# Reshaping a minibinder for a Methanomicrobiales protein adenylyltransferase

The surface that this binder covers combines helices, strands and loops, with exposed hydrophobic side chains, a cluster of acidic residues and a stretch rich in basic ones. It belongs to a protein adenylyltransferase from Methanomicrobiales, and the binder is an 88-residue minibinder with three helices.

Target sequence: MPNKTPDKVINQVKAIKPLLSEQYHITRIGIFGSVIRGDYTDESDIDILVEFSEPPGLFKFLEIENYLSDTLNAPVDLVEITGIKTRLKDRILSEVAYV

Starting binder: NEEERRERARLIRKLVKRKARRIRRRIEEEGPLYSVLMYVQLRLLLKRGIEAAKHEKEFQAFLKAILKKVEEEIEEAEEEAEEEEEEQ

Here is the predicted structure of the unmutated complex.
């Protein structure tokens, strides 16, 4: 069994959510992709959807992504919903589990 | 200073290479939908970086070159996604 079950990942993110909100201006955070669909392995990326009240610049965004990857002990693909076409947005929103 | 600017460019090159490799792997495993998501996010970050680098012409040009490649990949992936929908 992989070490990153949906519940384990959700709980890990929930634990750091106050820091993400205060330090990184994150207003919503959710998990989607293979972890939520149940077809994940220990090598699978964790797909995370975020919304910011104050969007970060290039390097700050990468810092946040690296922090999440280190904290979750897995590669993280951090995705902002901004700029994604409406159709793709609907697909992501249909499966996302908000924390 | 110049060494800090060179260090930032080096970090971005490494990060872009790493993301490109991960995107290729995910296309093979999960199909084009998530590759579009990853390229779109990379495009958004690059546009922010280009704006922030408006006083650093070489770094800005480097980011613009990467952005051009990313936009070509997005266009290709979006065309593939539209063709799949029309065939249904």
């Amino acid at each position: 069994m992989p070490n990153k079950t949906p519940d384990k990942v959700i709980n890990q993110v929930k634990a750091i959510k106050p820091l993400l909100s205060e330090q990184y201006h994150i207003t919503r955070i959710g998990i989607f992709g293979s972890v939520i669909r149940g077809d994940y392995t220990d090598e699978s990326d964790i797909d995370i959807l975020v919304e910011f009240s104050e969007p970060p610049g290039l390097f700050k965004f990468l810092e946040i992504e690296n922090y999440l990857s280190d904290t979750l002990n897995a590669p993280v693909d951090l995705v902002e919903i901004t700029g994604i076409k409406t159709r793709l947005k609907d697909r992501i929103l249909s499966e996302v589990a908000y924390v | 200073n110049e060494e800090e600017r060179r260090e930032r460019a080096r970090l971005i090159r490494k990060l872009v290479k790493r993301k490109a490799r991960r995107i290729r792997r995910r296309i093979e495993e999960e199909g084009p939908l998530y590759s579009v998501l990853m390229y779109v996010q990379l495009r958004l970050l690059l546009k922010r970086g280009i704006e922030a680098a408006k006083h650093e012409k070489e770094f800005q040009a480097f980011l613009k070159a990467i952005l051009k490649k990313v936009e070509e990949e997005i266009e290709e992936a979006e065309e593939e996604a539209e063709e799949e929908e029309e065939e249904q």

All structures and outcomes here are computed, and none has been confirmed by experiment. Each trial mutates the running best, which is initially the starting binder.

## Trial 1

What does the charge reversal Glu85Arg do in helix 3?

Result: The ranking hardly moves. Glu85 forms a salt bridge with target Arg87, whereas arginine finds no lasting partner, so that bridge appears dispensable.

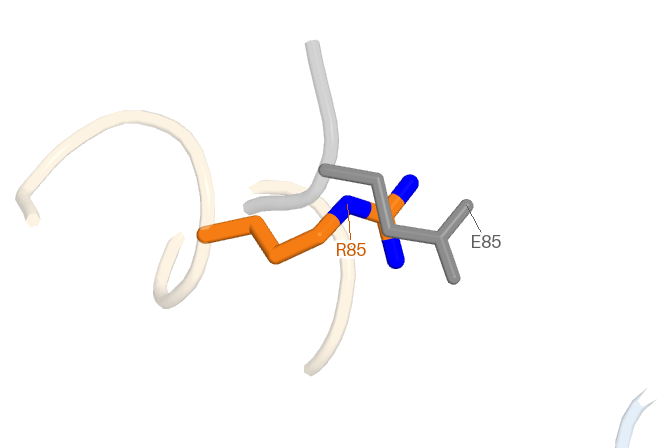
Glu85Arg, with the old binder overlaid on the new pose, the old side chain gray and the new orange; target residues, blue in other close-ups, are too distant to appear. Each close-up shows one of several predicted models, with close polar atoms joined by dashes; the text follows the consensus of the predictions, so the two can differ.

## Trial 2

How does Val36Trp, an enlargement in helix 2, fare?

Result: It is predicted to be tolerated, without gain. Tryptophan keeps valine's contact with target Leu88 and adds Ile84 and Thr86. Losses elsewhere, including binder Lys19's bridge to target Asp77, may offset the extra packing.

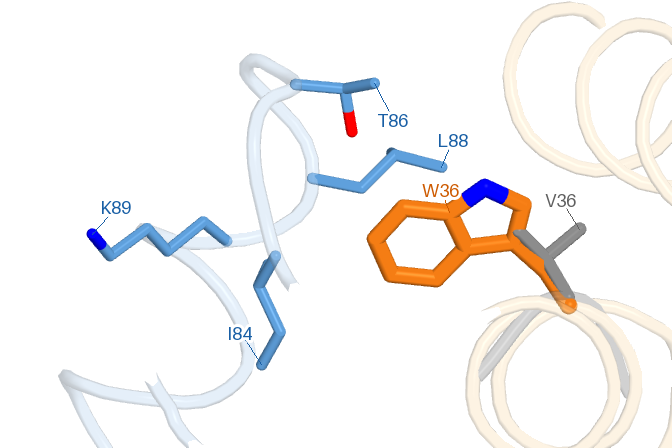
Val36Trp beside target Ile84, Thr86, Leu88 and Lys89.

## Trial 3

What follows from pairing Gln41Val in helix 2 with Glu82Gln in helix 3?

Result: The pair ranks about level with the running best. Valine still meets target Phe61 and Val79 but cannot make glutamine's hydrogen bond to the Glu80 backbone. Binder position 82 gives up only marginal contacts.

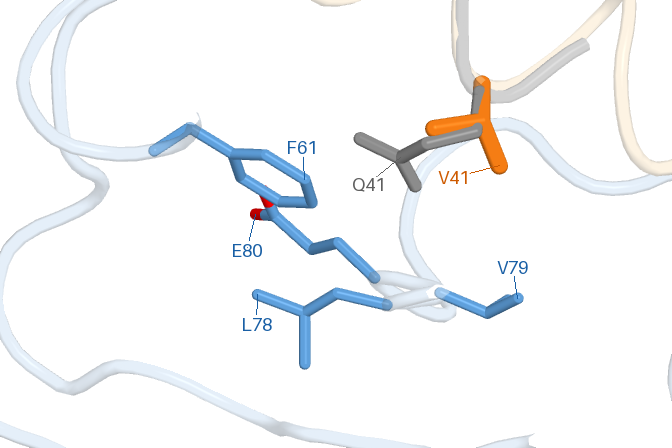
Gln41Val among target Phe61, Leu78, Val79 and Glu80.

## Trial 4

Do Glu30Gln in a loop and Glu85Pro in helix 3 alter the prediction?

Result: Not appreciably. A faint contact with target Arg37 and the bridge to target Arg87 disappear. Proline usually disrupts helices, but may cost little so near the chain's end.

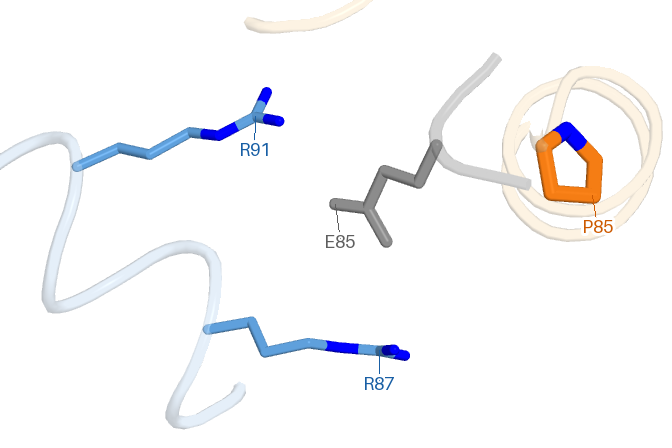
Glu85Pro with target Arg87 and Arg91.

## Trial 5

What happens when helix 2 receives both Tyr34Met and Met38Trp?

Result: The modelled interface improves, and both mutations are carried forward. Position 34 trades packing on target Phe32 and hydrogen bonds to Arg37 and Glu95 for contact with Arg91. Position 38, previously against target Asp77 alone, now also covers Phe32, Asp47 and Val79. The broad ring plausibly fills space better, although this trial cannot divide the credit.

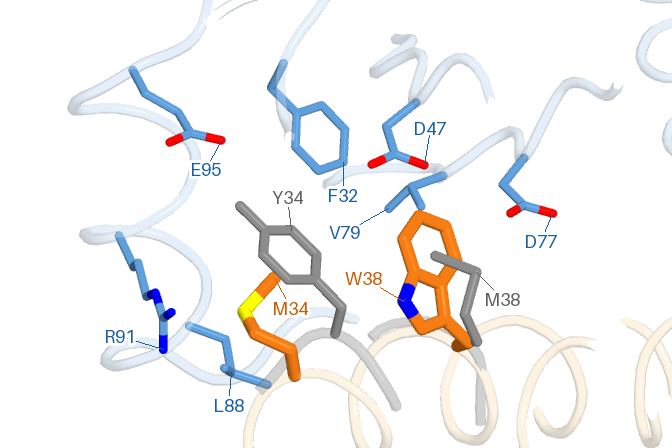
Tyr34Met and Met38Trp with target residues including Phe32, Asp47, Asp77, Val79 and Arg91.

## Trial 6

How does Leu44Lys, which adds a positive charge to helix 2, compare?

Result: It comes out ahead in the prediction and joins the running best. Leucine only grazes target Glu80, while lysine forms a salt bridge with it and a hydrogen bond to the Thr82 backbone. An amine seems better matched to this polar spot.

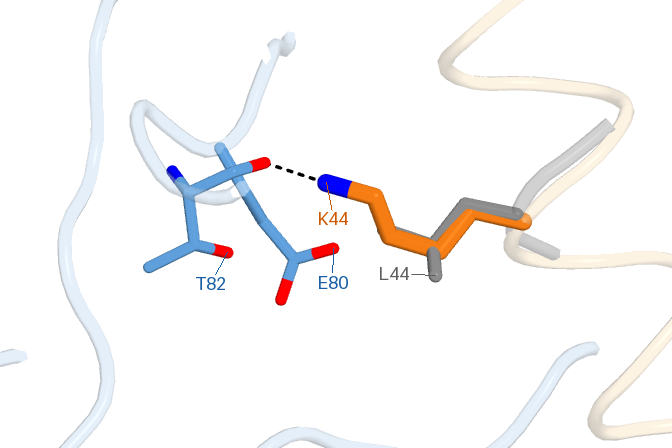
Leu44Lys next to target Glu80 and Thr82.

## Trial 7

What is the effect of Pro32Thr, early in helix 2?

Result: The predicted effect is negative. Neither residue holds a contact with the target, so direct interactions do not explain it. Proline may help define the start of the helix.

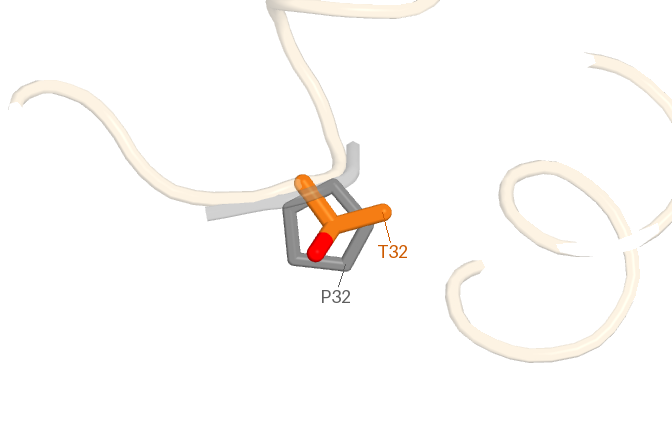
Pro32Thr, with no target residue near enough to draw.

## Trial 8

Where does Lys19Asn, in helix 1, rank?

Result: It ranks far lower. Lysine bridges target Glu65 and Asp77, and the shorter, neutral asparagine engages neither. Binder Arg18 picks up target Glu65, but apparently cannot replace a charge placed between both acids.

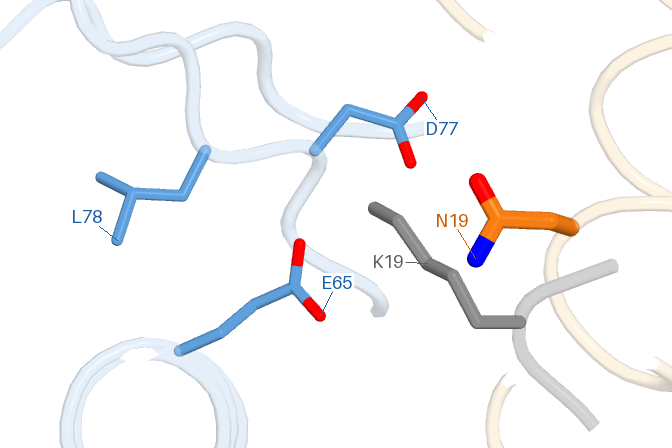
Lys19Asn near target Glu65, Asp77 and Leu78.

## Trial 9

Met34Phe puts an aromatic ring back at this helix 2 position; what follows?

Result: The modelled interface deteriorates. Methionine rests against target Arg91, whereas phenylalanine only skims Leu88 and Ile92, and binder Lys44 loses its salt bridge. A flexible chain may fit here more easily than a ring.

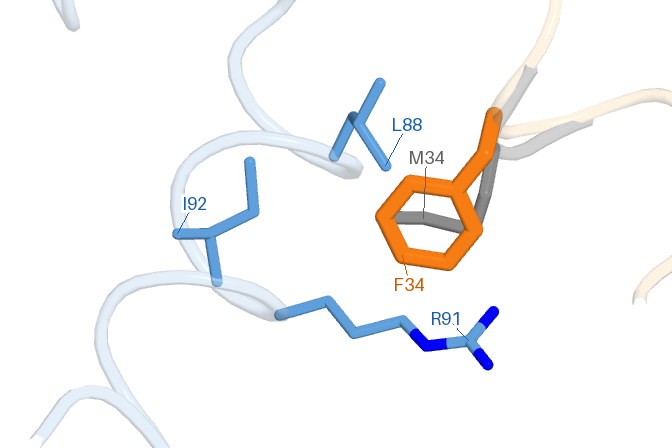
Met34Phe with target Leu88, Arg91 and Ile92.

## Trial 10

How does the prediction respond to Arg26Tyr in helix 1?

Result: The design falls far behind. Arginine pairs with target Asp45, Asp47 and Asp77, while tyrosine merely brushes Asp47. The likely cause is the loss of positive charge facing this acidic cluster.

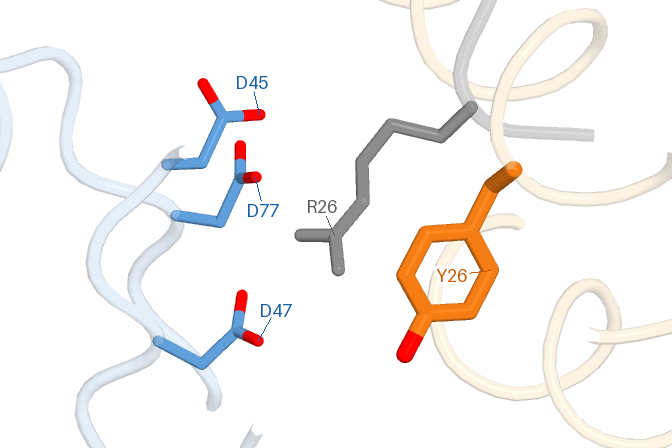
Arg26Tyr facing target Asp45, Asp47 and Asp77.

## Trial 11

What does Glu85Leu, a hydrophobic replacement in helix 3, do?

Result: It is predicted to be highly advantageous and enters the running best. The bridge to target Arg87 gives way to light contacts with Arg87, Leu88 and Arg91, while binder Leu33 gains packing against target Arg91 and Ile92. Leucine may help this region settle, though its own sparse contacts hardly explain so large a gain.

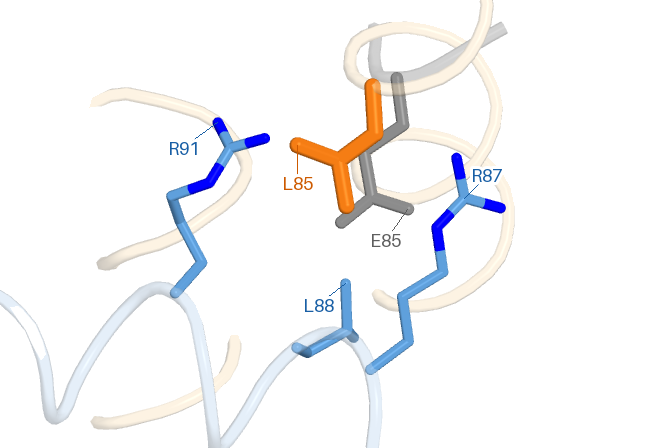
Glu85Leu near target Arg87, Leu88 and Arg91, with the old binder overlaid on the new pose.

## Trial 12

How do Arg43Leu in helix 2 and Glu78Arg in helix 3 fare together?

Result: They rank far lower. Position 43 loses its hydrogen bond to the backbone of target Gly83, position 78 leaves target Lys85 and Leu88, and the binder shifts on the surface. Arginine may be unwelcome near that lysine, but either mutation could be responsible.

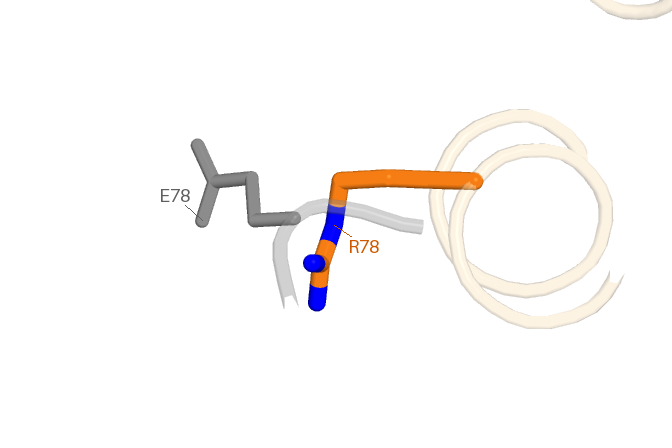
Glu78Arg, with the old binder overlaid on the new pose and no target residue within drawing range.

## Trial 13

What comes of combining Arg22Asn in helix 1 with Leu33Tyr in helix 2?

Result: The predicted effect is strongly negative. Asn22 offers only hydrogen bonds where arginine makes salt bridges, to target Asp45 and Asp77. Tyr33 keeps target Leu88 but loses Arg91 and Ile92. Charge pairing and packing both suffer, and their shares cannot be separated.

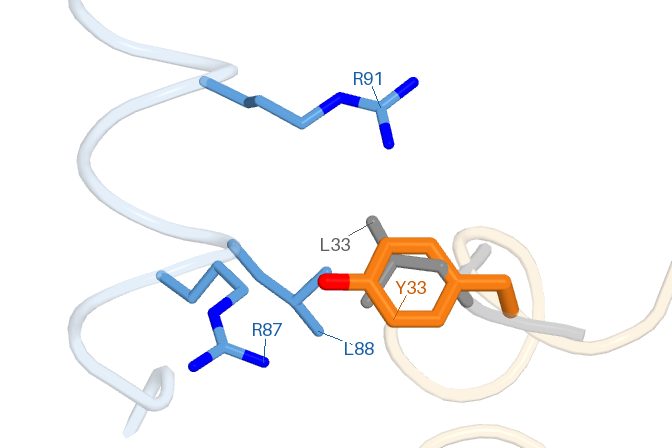
Leu33Tyr by target Arg87, Leu88 and Arg91, with the old binder overlaid on the new pose.

## Trial 14

Trp38Met restores a starting residue in helix 2; how does it compare?

Result: It comes out far behind in the prediction. Tryptophan lies against target Asp77 and Val79, and methionine reaches only Asp77. This reversal isolates position 38 and suggests that the ring's breadth matters in the running best.

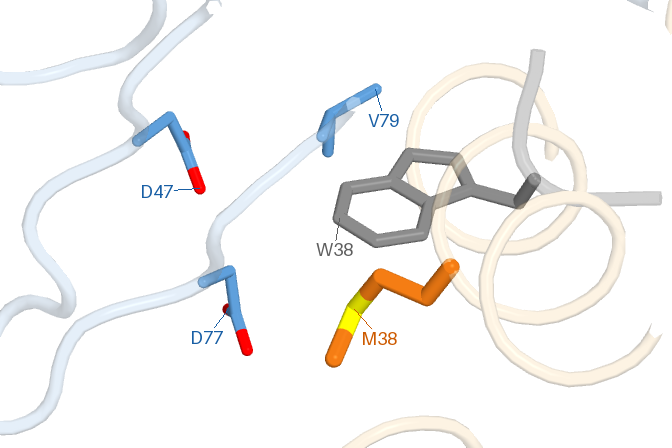
Trp38Met with target Asp47, Asp77 and Val79.

## Trial 15

What does Ala52Arg do in helix 2?

Result: It is predicted to be very damaging. Alanine sits against target Leu58, while arginine loses that contact and scarcely reaches Gly57. A long, charged side chain probably fits poorly at this hydrophobic spot.

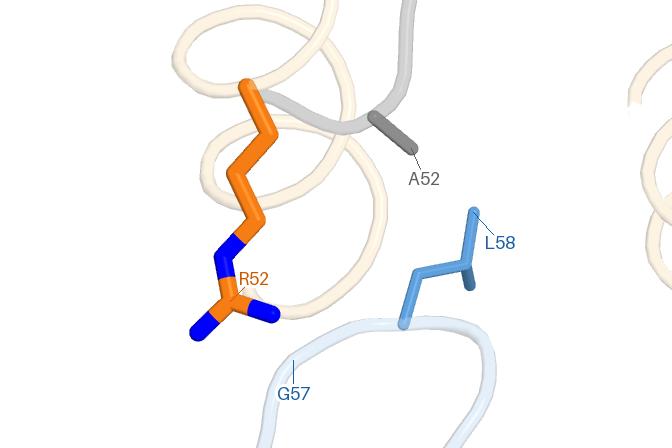
Ala52Arg beside target Gly57 and Leu58.

## Trial 16

Do Arg43Asn and Arg48Lys, both in helix 2, change the ranking?

Result: It stays about the same. Lys48 reproduces arginine's target contacts: a hydrogen bond to the Pro56 backbone, packing against Gly57, Leu58 and Phe61, and a bridge to Glu80. Asn43 drops the bond to target Gly83, suggesting that this loss alone does not explain trial 12.

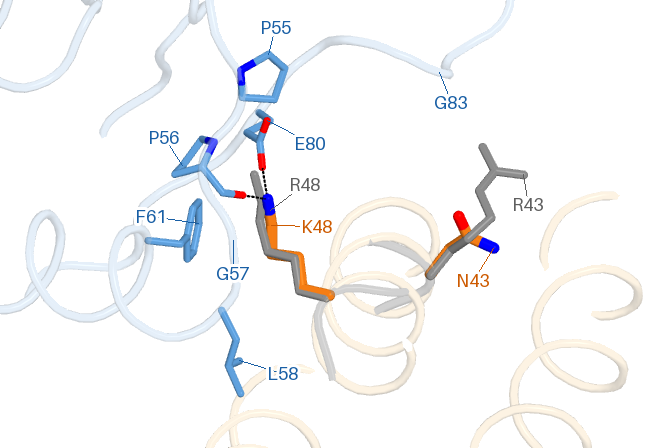
Arg48Lys and Arg43Asn with target residues including Pro56, Leu58, Phe61, Glu80 and Gly83.

## Trial 17

How does Leu85Phe, a swap between hydrophobic residues in helix 3, turn out?

Result: The modelled interface deteriorates sharply. Phenylalanine keeps none of leucine's light contacts, and binder Leu33 parts from target Ile92. With glutamate, arginine and proline also tried here, leucine's advantage seems to involve shape as well as hydrophobicity.

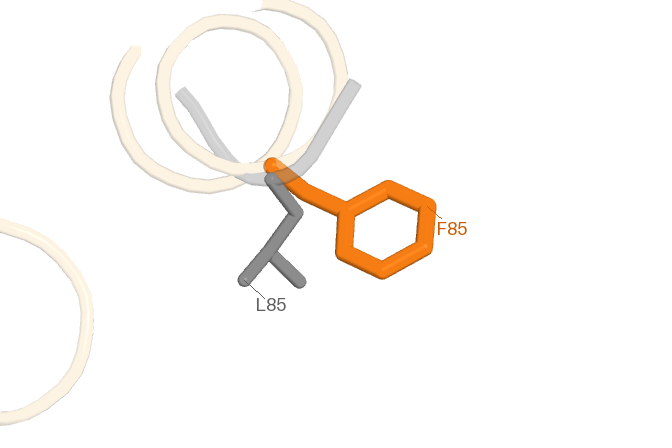
Leu85Phe, with the old binder overlaid on the new pose and no target residue close enough to show.

## Trial 18

What is the effect of Arg8His in helix 1?

Result: The predicted effect is neutral, and the running best stands. Both side chains lean against target Phe59, so this contact apparently does not require arginine.

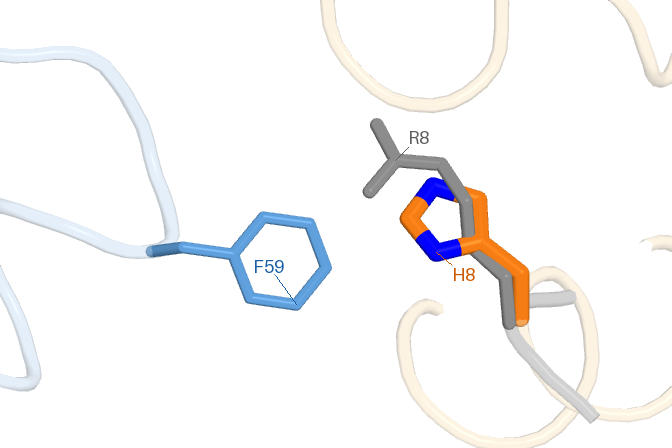
Arg8His against target Phe59.

## The overall best design

The design from trial 11 ranks far above the start and has a confidently predicted interface. It carries Tyr34Met, Met38Trp, Leu44Lys and Glu85Leu.

Final binder: NEEERRERARLIRKLVKRKARRIRRRIEEEGPLMSVLWYVQLRKLLKRGIEAAKHEKEFQAFLKAILKKVEEEIEEAEEEAEEELEEQ

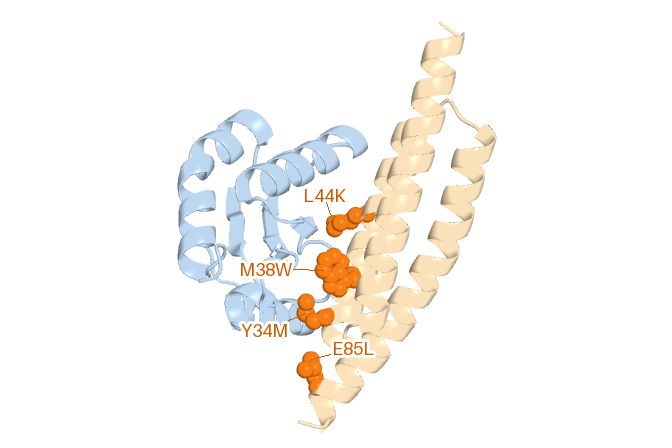
The final complex, with the target pale blue, the binder pale orange and side chains that differ from the start as orange spheres.

## What this target wants from a binder

The predictions favor long, positive side chains facing target Asp45, Asp47, Glu65 and Asp77. Binder Lys19 and Arg26 have the clearest support, while Arg22 is tested only in a pair. Near target Glu80, they favor lysine at binder position 44 and accept lysine or arginine at 48.

For packing, the favored binder residues are a broad tryptophan at 38, a flexible methionine at 34, a small alanine at 52, and leucine at 85 and probably 33. Binder positions 8, 36 and 41 appear more forgiving.

The predictions argue against removing positive charge opposite the acidic cluster, placing phenylalanine at binder position 34 or 85, putting arginine at 52, or exchanging Pro32 for threonine. Reversing the charge of binder Glu78 is also suspect, although no trial isolates it.